User: The target is a putative pre-16S rRNA nuclease from Actinomycetes.

Target sequence: MILNNILSIDFGERYLGIAVRTEKTSIPIPINVVDSKNDEPISVVKKYVNEYQIQLIVIGYPIGLNNSKNRMTNLVDQFINELDTLNLEVHKIDERLSSKLFNNNKSDRIDDLSALEILESYLSQNE

Starting antibody Fv, numbered sequentially along each chain: VH: QVQLVQSGAEVKKPGASVKVSCKAFGYTFTSLYIHWVRQAPGQGLEWVGWINPDTGNTNYAQKFQGRVTMTRDTSISTAYMELSRLRSDDTAVYYCARRRGDRMTFAIWGQGTMVTVSS VL: DIQMTQSPSSVSASVGDRVTIACRASESIGKFLNWYQQRPGKAPQLLIYAASNLASGVPSRFSGSGSGTDFTLTINSLQPEDFATYYCQQYLLGTFTFGGGTKLEIK

This is the structural model for those sequences.
């Protein structure tokens, strides 16, 4: 079955993880961790959107266990405003059972594995 | 069931504005973008733009930039498209549409709203 | 902007015929092309997504093919209910452009 080319994002204040699933990759793969100290995250996302011909962006959404917004939720909301400038739909995935909860002490590389888990969660719910 | 229900037909004079509504049923309104597509009589389909119902952000086709405003009211699960400075060639059926949750296809369409612009 | 050109603009055919409708993009869009059917007075309905995949409930007499710039919609064994206008639509990189449509008239 032909599927949309999807880019997933694990947002962090400094580190932003990226994974993709495209027709060419056939399966979800982690592709990068963006260090916002070194690169502008939206510019890197835009580059991958063009490179992989992405039709849909999926982003982890860190809402509190009581369904309330917190500081990180608000930062993700701000980043979604930036993502909307890319003219692609953005789909939020609830992060309450994500790898961030289970993998607190991981290296920078692990953030793209967290993005991979977000993408796999989307695919299991929608494909 | 998932459904988009639009406001009724409108007749307007050139220079006026029209605001068409699109009420969503059967899903979380803020989870998927609402697109607007129009069709002049005897003509093809033309994408007007989208609104993100969660943020209120919009993306308009270049042809409509400066004349179209898309808004929403999340408390009543309703999206709006307003077109200003109407001309006779704005006469068309205006549709709202939504993608499937899993792909970029307009699988859910409103019934359409006929807007007639005549002097 | 990516332009979508459909041909023919109209076609007249008999029940039982095979009909092929072409759609050409001004630049490569990969497989990111949908086909819609619109019956008179109705909203469009999805027929084919991602160039070749039948939407749910679409009869197997419909098929889509192509990639890059050249795409076709084929109706095998045309039925009276297939009287409609058919539109292709590209969705590469968040832009959406429809073809001009092909009106199918039953003889």
């Amino acid at each position: 079955m032909i599927l949309n080319n999807i880019l997933s994002i694990d947002f962090g204040e400094r580190y932003l993880g990226i994974a993709v699933r495209t027709e060419k990759t056939s399966i979800p793969i982690p592709i990068n961790v963006v260090d916002s100290k070194n690169d502008e995250p939206i510019s890197v996302v835009k580059k991958y959107v063009n490179e992989y011909q992405i039709q849909l962006i999926v982003i982890g959404y860190p809402i509190g266990l009581n369904n309330s917004k917190n500081r990180m939720t608000n930062l993700v909301d701000q980043f979604i405003n930036e993502l909307d400038t890319l003219n692609l739909e953005v789909h939020k995935i609830d992060e309450r059972l994500s790898s961030k909860l289970f993998n607190n002490n991981k290296s920078d590389r692990i953030d793209d594995l967290s993005a991979l888990e977000i993408l796999e969660s989307y695919l299991s719910q929608n494909e | 069931q998932v459904q988009l229900v639009q406001s009724g037909a409108e007749v307007k004079k050139p220079g006026a504005s029209v605001k068409v509504s699109c009420k969503a049923f059967g899903y979380t309104f803020t989870s998927l973008y609402i697109h607007w597509v129009r069709q002049a009589p005897g003509q093809g389909l033309e994408w007007v733009g989208w609104i993100n119902p969660d943020t209120g952000n919009t993306n308009y086709a270049q042809k409509f930039q400066g004349r179209v405003t898309m808004t929403r009211d999340t408390s009543i699960s309703t999206a709006y498209m307003e077109l200003s400075r109407l001309r006779s060639d704005d006469t068309a059926v205006y549709y709202c549409a939504r993608r499937r949750g899993d792909r970029m296809t307009f699988a859910i369409w409103g019934q359409g709203t006929m807007v007639t612009v005549s002097s | 902007d990516i332009q979508m050109t459909q041909s023919p603009s109209s076609v007249s055919a008999s029940v039982g015929d095979r009909v092929t409708i072409a759609c050409r993009a001004s630049e490569s869009i990969g497989k990111f092309l949908n086909w819609y059917q619109q019956r008179p007075g109705k909203a469009p309905q999805l027929l084919i997504y991602a160039a070749s995949n039948l939407a749910s409930g679409v009869p197997s007499r419909f098929s889509g093919s192509g990639s890059g710039t050249d795409f076709t919609l084929t109706i095998n064994s045309l039925q009276p209910e297939d009287f409609a206008t058919y539109y292709c639509q590209q969705y590469l990189l968040g832009t959406f452009t429809f073809g001009g449509g092909t009106k199918l008239e039953i003889k």

Advisor: All structures and binding changes here are computed predictions, unconfirmed by measurement.

User: The first design is heavy-chain T55R + G101D. Thr55 hydrogen-bonds to target Asp84, and the Gly101 backbone to target Tyr122. Does affinity improve?

Advisor: Yes, predicted affinity improves greatly, making this the reference. Arg55 forms a salt bridge with target Asp84, lies against Ile80 and hydrogen-bonds to the Val90 backbone, while heavy-chain Asp101 only grazes the target. Arginine's reach and charge may outweigh hydrogen bonds lost elsewhere, though neither mutation is tested alone.

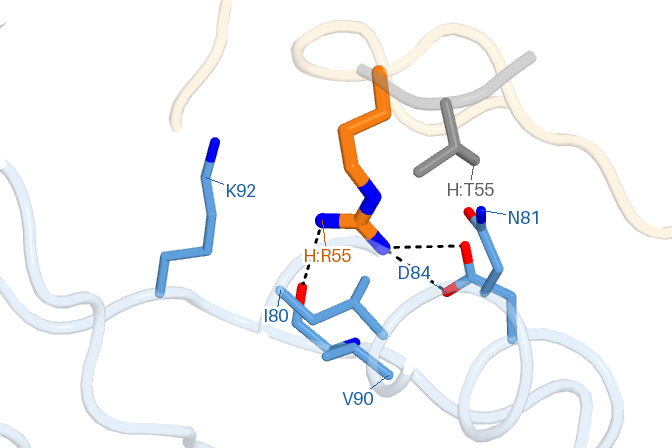
Heavy-chain T55R near target Ile80, Asp84 and Val90, with the old side chain gray, the new orange and target residues blue. The close-ups each come from a single predicted structure, whose polar contacts are dashed; the text counts only contacts that most of the models share.

User: In heavy-chain R99G + light-chain Y49L, Arg99 starts out salt-bridged to target Glu89, and Tyr49 has no stable contact. Estimate the effect on binding.

Advisor: It likely suffers badly. No reliable pose emerges, so blaming the missing charge pair is only an inference.

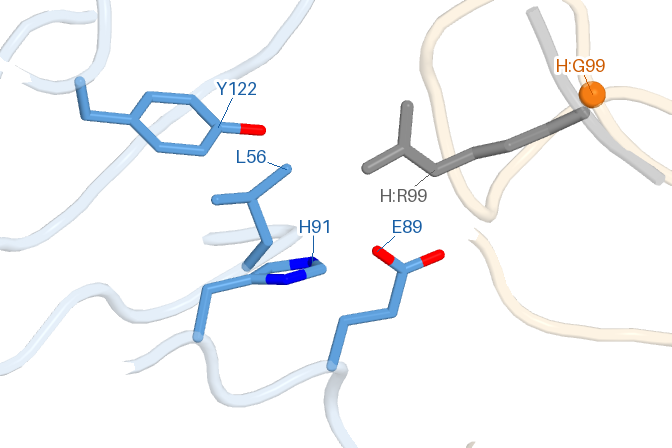
Heavy-chain R99G, overlaid on the reference pose, near target Glu89 and His91.

User: Light-chain K31S + Y91S replaces a lysine salt-bridged to target Glu23 and a tyrosine resting on target Gln55. Is complex formation favoured or disfavoured?

Advisor: Favoured, by prediction, and this becomes the reference. Ser31 hydrogen-bonds to target Glu23, and the Ser91 backbone to target Gln55. Small residues seem sufficient for this polar patch.

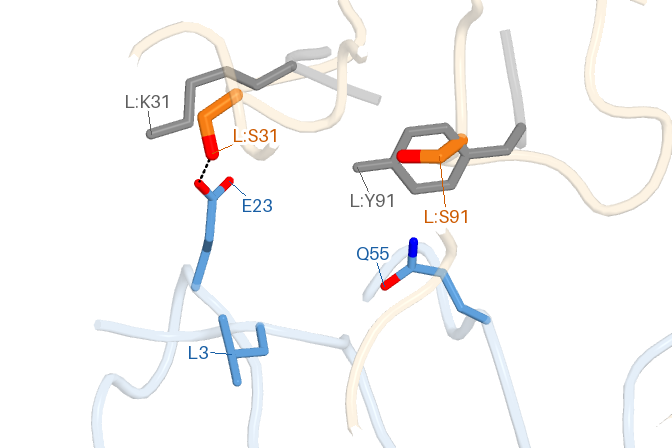
Light-chain K31S + Y91S near target Glu23 and Gln55.

User: Take heavy-chain M104N + light-chain A55Q. Met104 nestles against target Gln55 and Leu56, while Ala55 lacks a steady partner. Is binding better or worse than the reference?

Advisor: Far worse, as modelled. The pose is too uncertain to show why, though asparagine may be too short and polar to replace methionine.

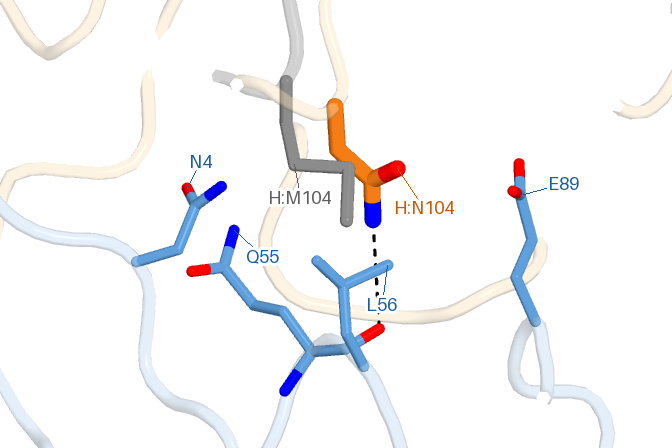
Heavy-chain M104N near target Gln55 and Leu56.

User: Heavy-chain R55W + N57S changes two residues that bond to target Asp84. Does affinity improve?

Advisor: No, predicted affinity drops sharply. Ser57 keeps its hydrogen bond, but Trp55 leans on target Asp77 instead. Losing arginine's salt bridge and its bond to the target Val90 backbone is a plausible cause.

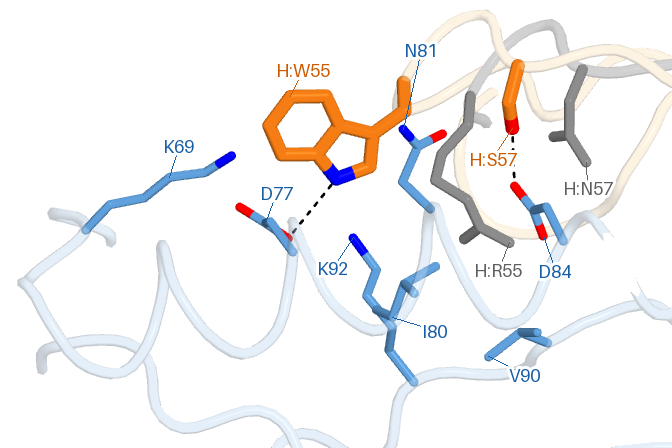
Heavy-chain R55W + N57S near target Asp77, Asp84 and Val90.

User: In heavy-chain T58V + light-chain S31R, the threonine brushes target Asn87 and the serine hydrogen-bonds to target Glu23. Is binding improved, impaired or maintained?

Advisor: Likely maintained, so the reference stays. Val58 makes no lasting contact, and Arg31 forms a salt bridge with target Glu23, which apparently accepts a charged or neutral partner.

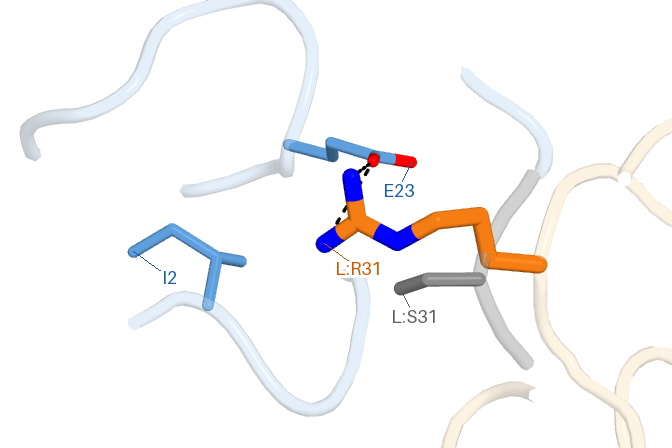
Light-chain S31R near target Ile2 and Glu23.

User: Heavy-chain N57S + M104N alters a hydrogen-bond partner of target Asp84 and the methionine against target Gln55 and Leu56. Does that favour the complex?

Advisor: It is predicted to be strongly disfavoured. Ser57 still bonds to target Asp84, but Asn104 only skims the surface, and heavy-chain Arg55 loses its bond to target Val90. Poorer packing probably contributes.

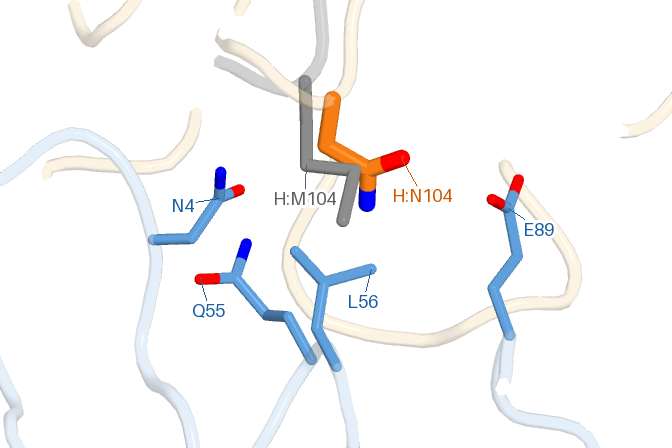
Heavy-chain M104N near target Asn4, Gln55 and Leu56.

User: Consider heavy-chain D102K + light-chain S31K. Asp102 touches target Leu3 and Glu127 and bonds through its backbone to Asn4; Ser31 bonds to target Glu23. Better or worse?

Advisor: Much worse, by computation. Lys102 keeps the backbone bond but turns toward target His91, Tyr122 and Asn126, while Lys31 merely rests against target Glu23. Heavy-chain Arg55 loses its bond to target Val90, suggesting a disturbance that spreads across the interface.

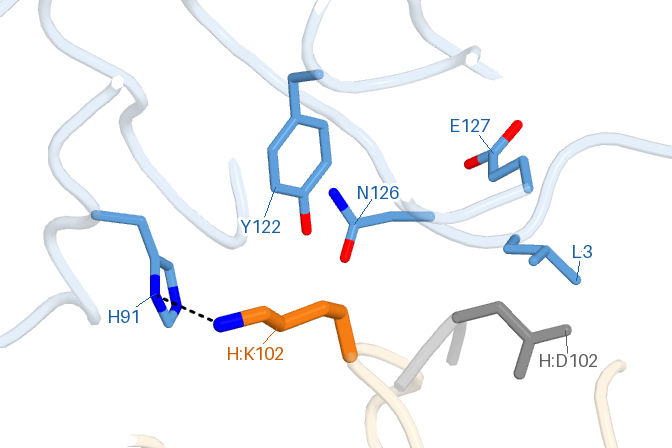
Heavy-chain D102K near target Leu3, His91, Tyr122 and Asn126.

User: Heavy-chain N57A + M104N replaces the asparagine bonded to target Asp84 and the methionine on target Gln55 and Leu56. Does affinity rise?

Advisor: No, computed affinity falls steeply. Ala57 scarcely reaches target Asp84, Asn104 has no stable contact, and the binder shifts position. Weakening two separate footholds may unseat it.

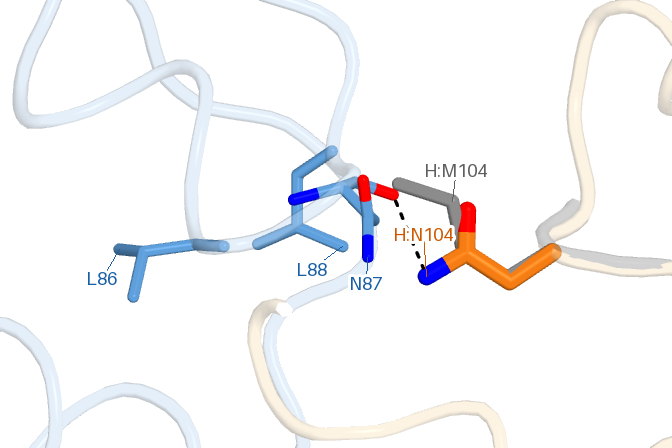
Heavy-chain M104N, with the reference binder overlaid on the new pose and target Leu86, Asn87 and Leu88 drawn.

User: In heavy-chain D102V + light-chain L92I, Asp102 contacts target Leu3, Asn4 and Glu127, and Leu92 lies against target Gln53 and Gln55. What is your estimate?

Advisor: Binding is likely much impaired. Ile92 keeps both partners, while Val102 trades target Leu3 for Tyr122 and Asn126. Heavy-chain Arg55, Arg99 and Met104 all give up contacts, so replacing Asp102 may again disturb the wider fit.

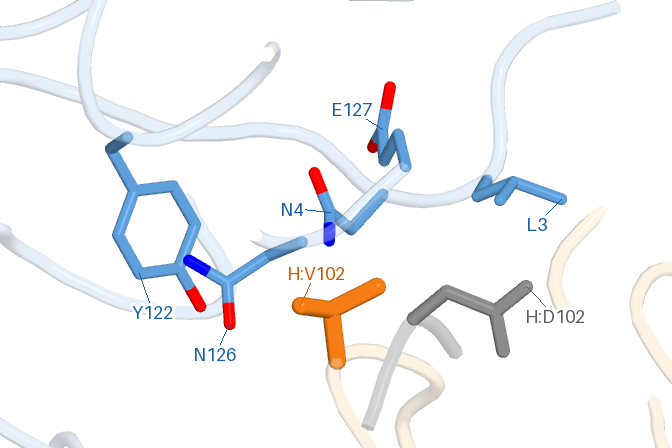
Heavy-chain D102V near target Leu3, Tyr122 and Asn126.

User: Heavy-chain R55T + D101G restores two starting residues. Arg55 engages target Ile80, Asp84 and Val90; Asp101 grazes target Tyr122 and Asn126. Is the complex favoured or disfavoured?

Advisor: Heavily disfavoured, in the prediction. Thr55 hydrogen-bonds to target Asp84 and Gly101 to target Tyr122. Other hydrogen bonds return too, but apparently cannot replace arginine's charge and reach.

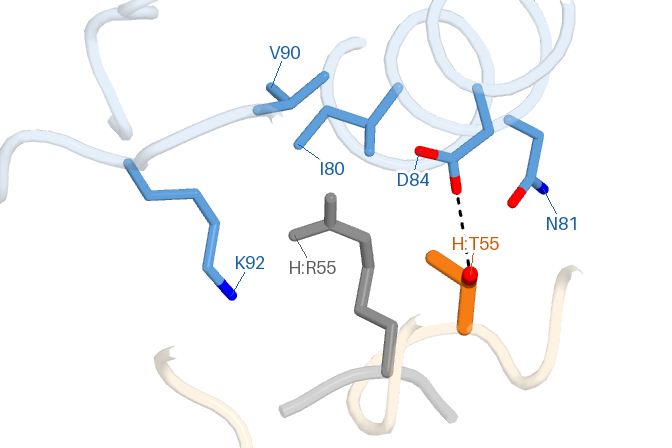
Heavy-chain R55T near target Ile80, Asp84 and Val90.

User: Heavy-chain R55K + light-chain A50R changes that same arginine and an alanine just brushing target Met1. Is binding better or worse?

Advisor: Predicted binding is far worse. Lys55 keeps the salt bridge to target Asp84 and bonds to Asn81, but loses Ile80 and Val90. Arg50 gains contacts with target Ile2, Leu3 and Glu23. Charge alone may be insufficient at heavy-chain position 55, though the light-chain mutation could also be responsible.

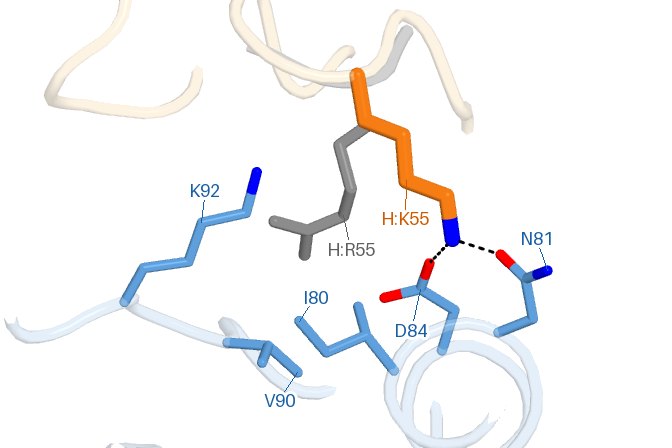
Heavy-chain R55K near target Asn81, Asp84 and Val90.

User: In heavy-chain D54Y + R103L, Asp54 is salt-bridged to target Lys92 and Arg103 rests on target Leu3. Does affinity improve?

Advisor: No, modelled affinity drops greatly. Tyr54 lies against target Lys92, Leu103 makes only glancing contact, and heavy-chain Arg55 loses its bond to target Val90. Asp54 may be needed to offset the repulsion between heavy-chain Arg55 and nearby target Lys92.

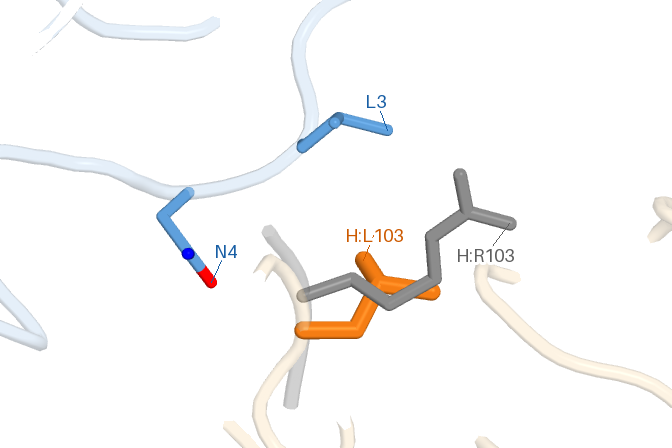
Heavy-chain R103L near target Leu3 and Asn4.

User: Heavy-chain R103S + T105A replaces the arginine on target Leu3 and a threonine with no steady contact. Estimate the effect.

Advisor: Binding likely improves, and this becomes the reference. Ser103 only grazes target Leu3 and Asn4, and Ala105 has no firm partner, so their own contacts do not explain it. Smaller side chains may let neighbours settle: heavy-chain Met104 and light-chain Phe32 gain contacts with target Asn4, and light-chain Ser31 adds a backbone bond to target Glu23.

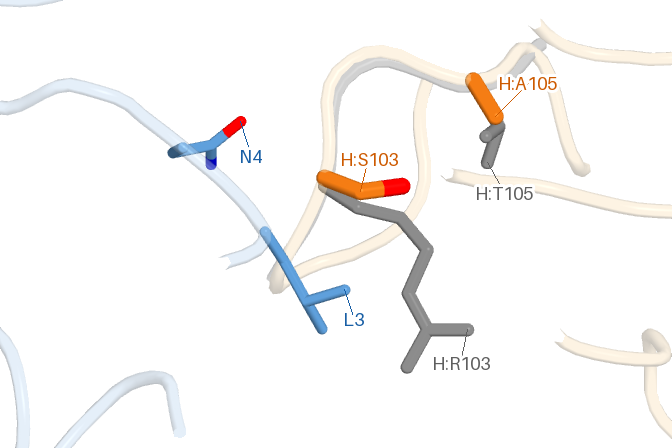
Heavy-chain R103S + T105A near target Leu3 and Asn4.

User: In heavy-chain D101R + light-chain Y49F, Asp101 skims target Tyr122 and Asn126, and Tyr49 now rests on target Leu3. Is complex formation favoured or disfavoured?

Advisor: Neither; the prediction is about equal, and the reference stays. Arg101 remains peripheral and Phe49 still meets target Leu3, suggesting that neither the former's charge nor the missing hydroxyl matters much.

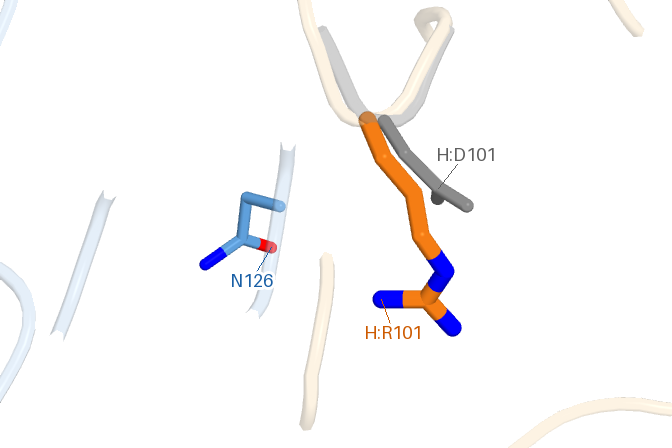
Heavy-chain D101R near target Asn126.

User: Which design is best overall, and what does this target want?

Advisor: The best carries heavy-chain T55R + G101D + R103S + T105A and light-chain K31S + Y91S. It is predicted to bind far better than the start, with a confidently modelled interface.

Its sequence: VH: QVQLVQSGAEVKKPGASVKVSCKAFGYTFTSLYIHWVRQAPGQGLEWVGWINPDRGNTNYAQKFQGRVTMTRDTSISTAYMELSRLRSDDTAVYYCARRRDDSMAFAIWGQGTMVTVSS VL: DIQMTQSPSSVSASVGDRVTIACRASESIGSFLNWYQQRPGKAPQLLIYAASNLASGVPSRFSGSGSGTDFTLTINSLQPEDFATYYCQQSLLGTFTFGGGTKLEIK

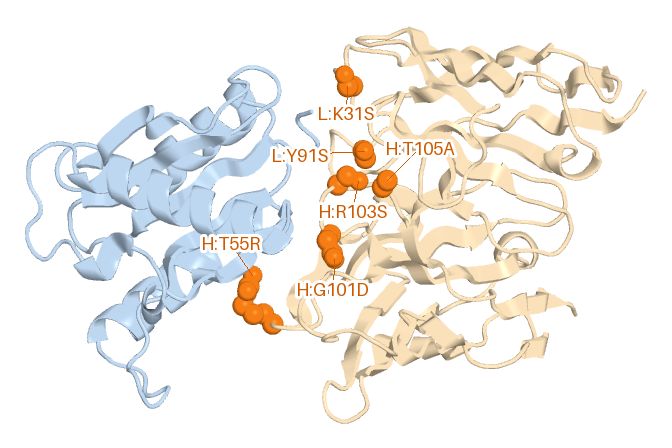
The final complex, with the target pale blue, the binder pale orange and side chains that differ from the start as orange spheres.

The predictions favour arginine at heavy-chain position 55, reaching target Ile80, Asp84 and Val90. They also favour two further charge pairs, heavy-chain Asp54 with target Lys92 and heavy-chain Arg99 with target Glu89. Heavy-chain position 104 appears to want a long, nonpolar side chain against target Gln55 and Leu56, and heavy-chain position 102 an aspartate beside target Leu3 and Asn4.

Small residues suit heavy-chain positions 103 and 105 and light-chain positions 31 and 91, while light-chain Phe32 and Leu92 supply packing around target Gln55. Heavy-chain position 101 seems to tolerate either charge.

The predictions argue against threonine, lysine or tryptophan at heavy-chain position 55, asparagine at 104, lysine or valine at 102, and breaking either charge pair. Because the mutations all come in pairs, each single-position preference remains an inference.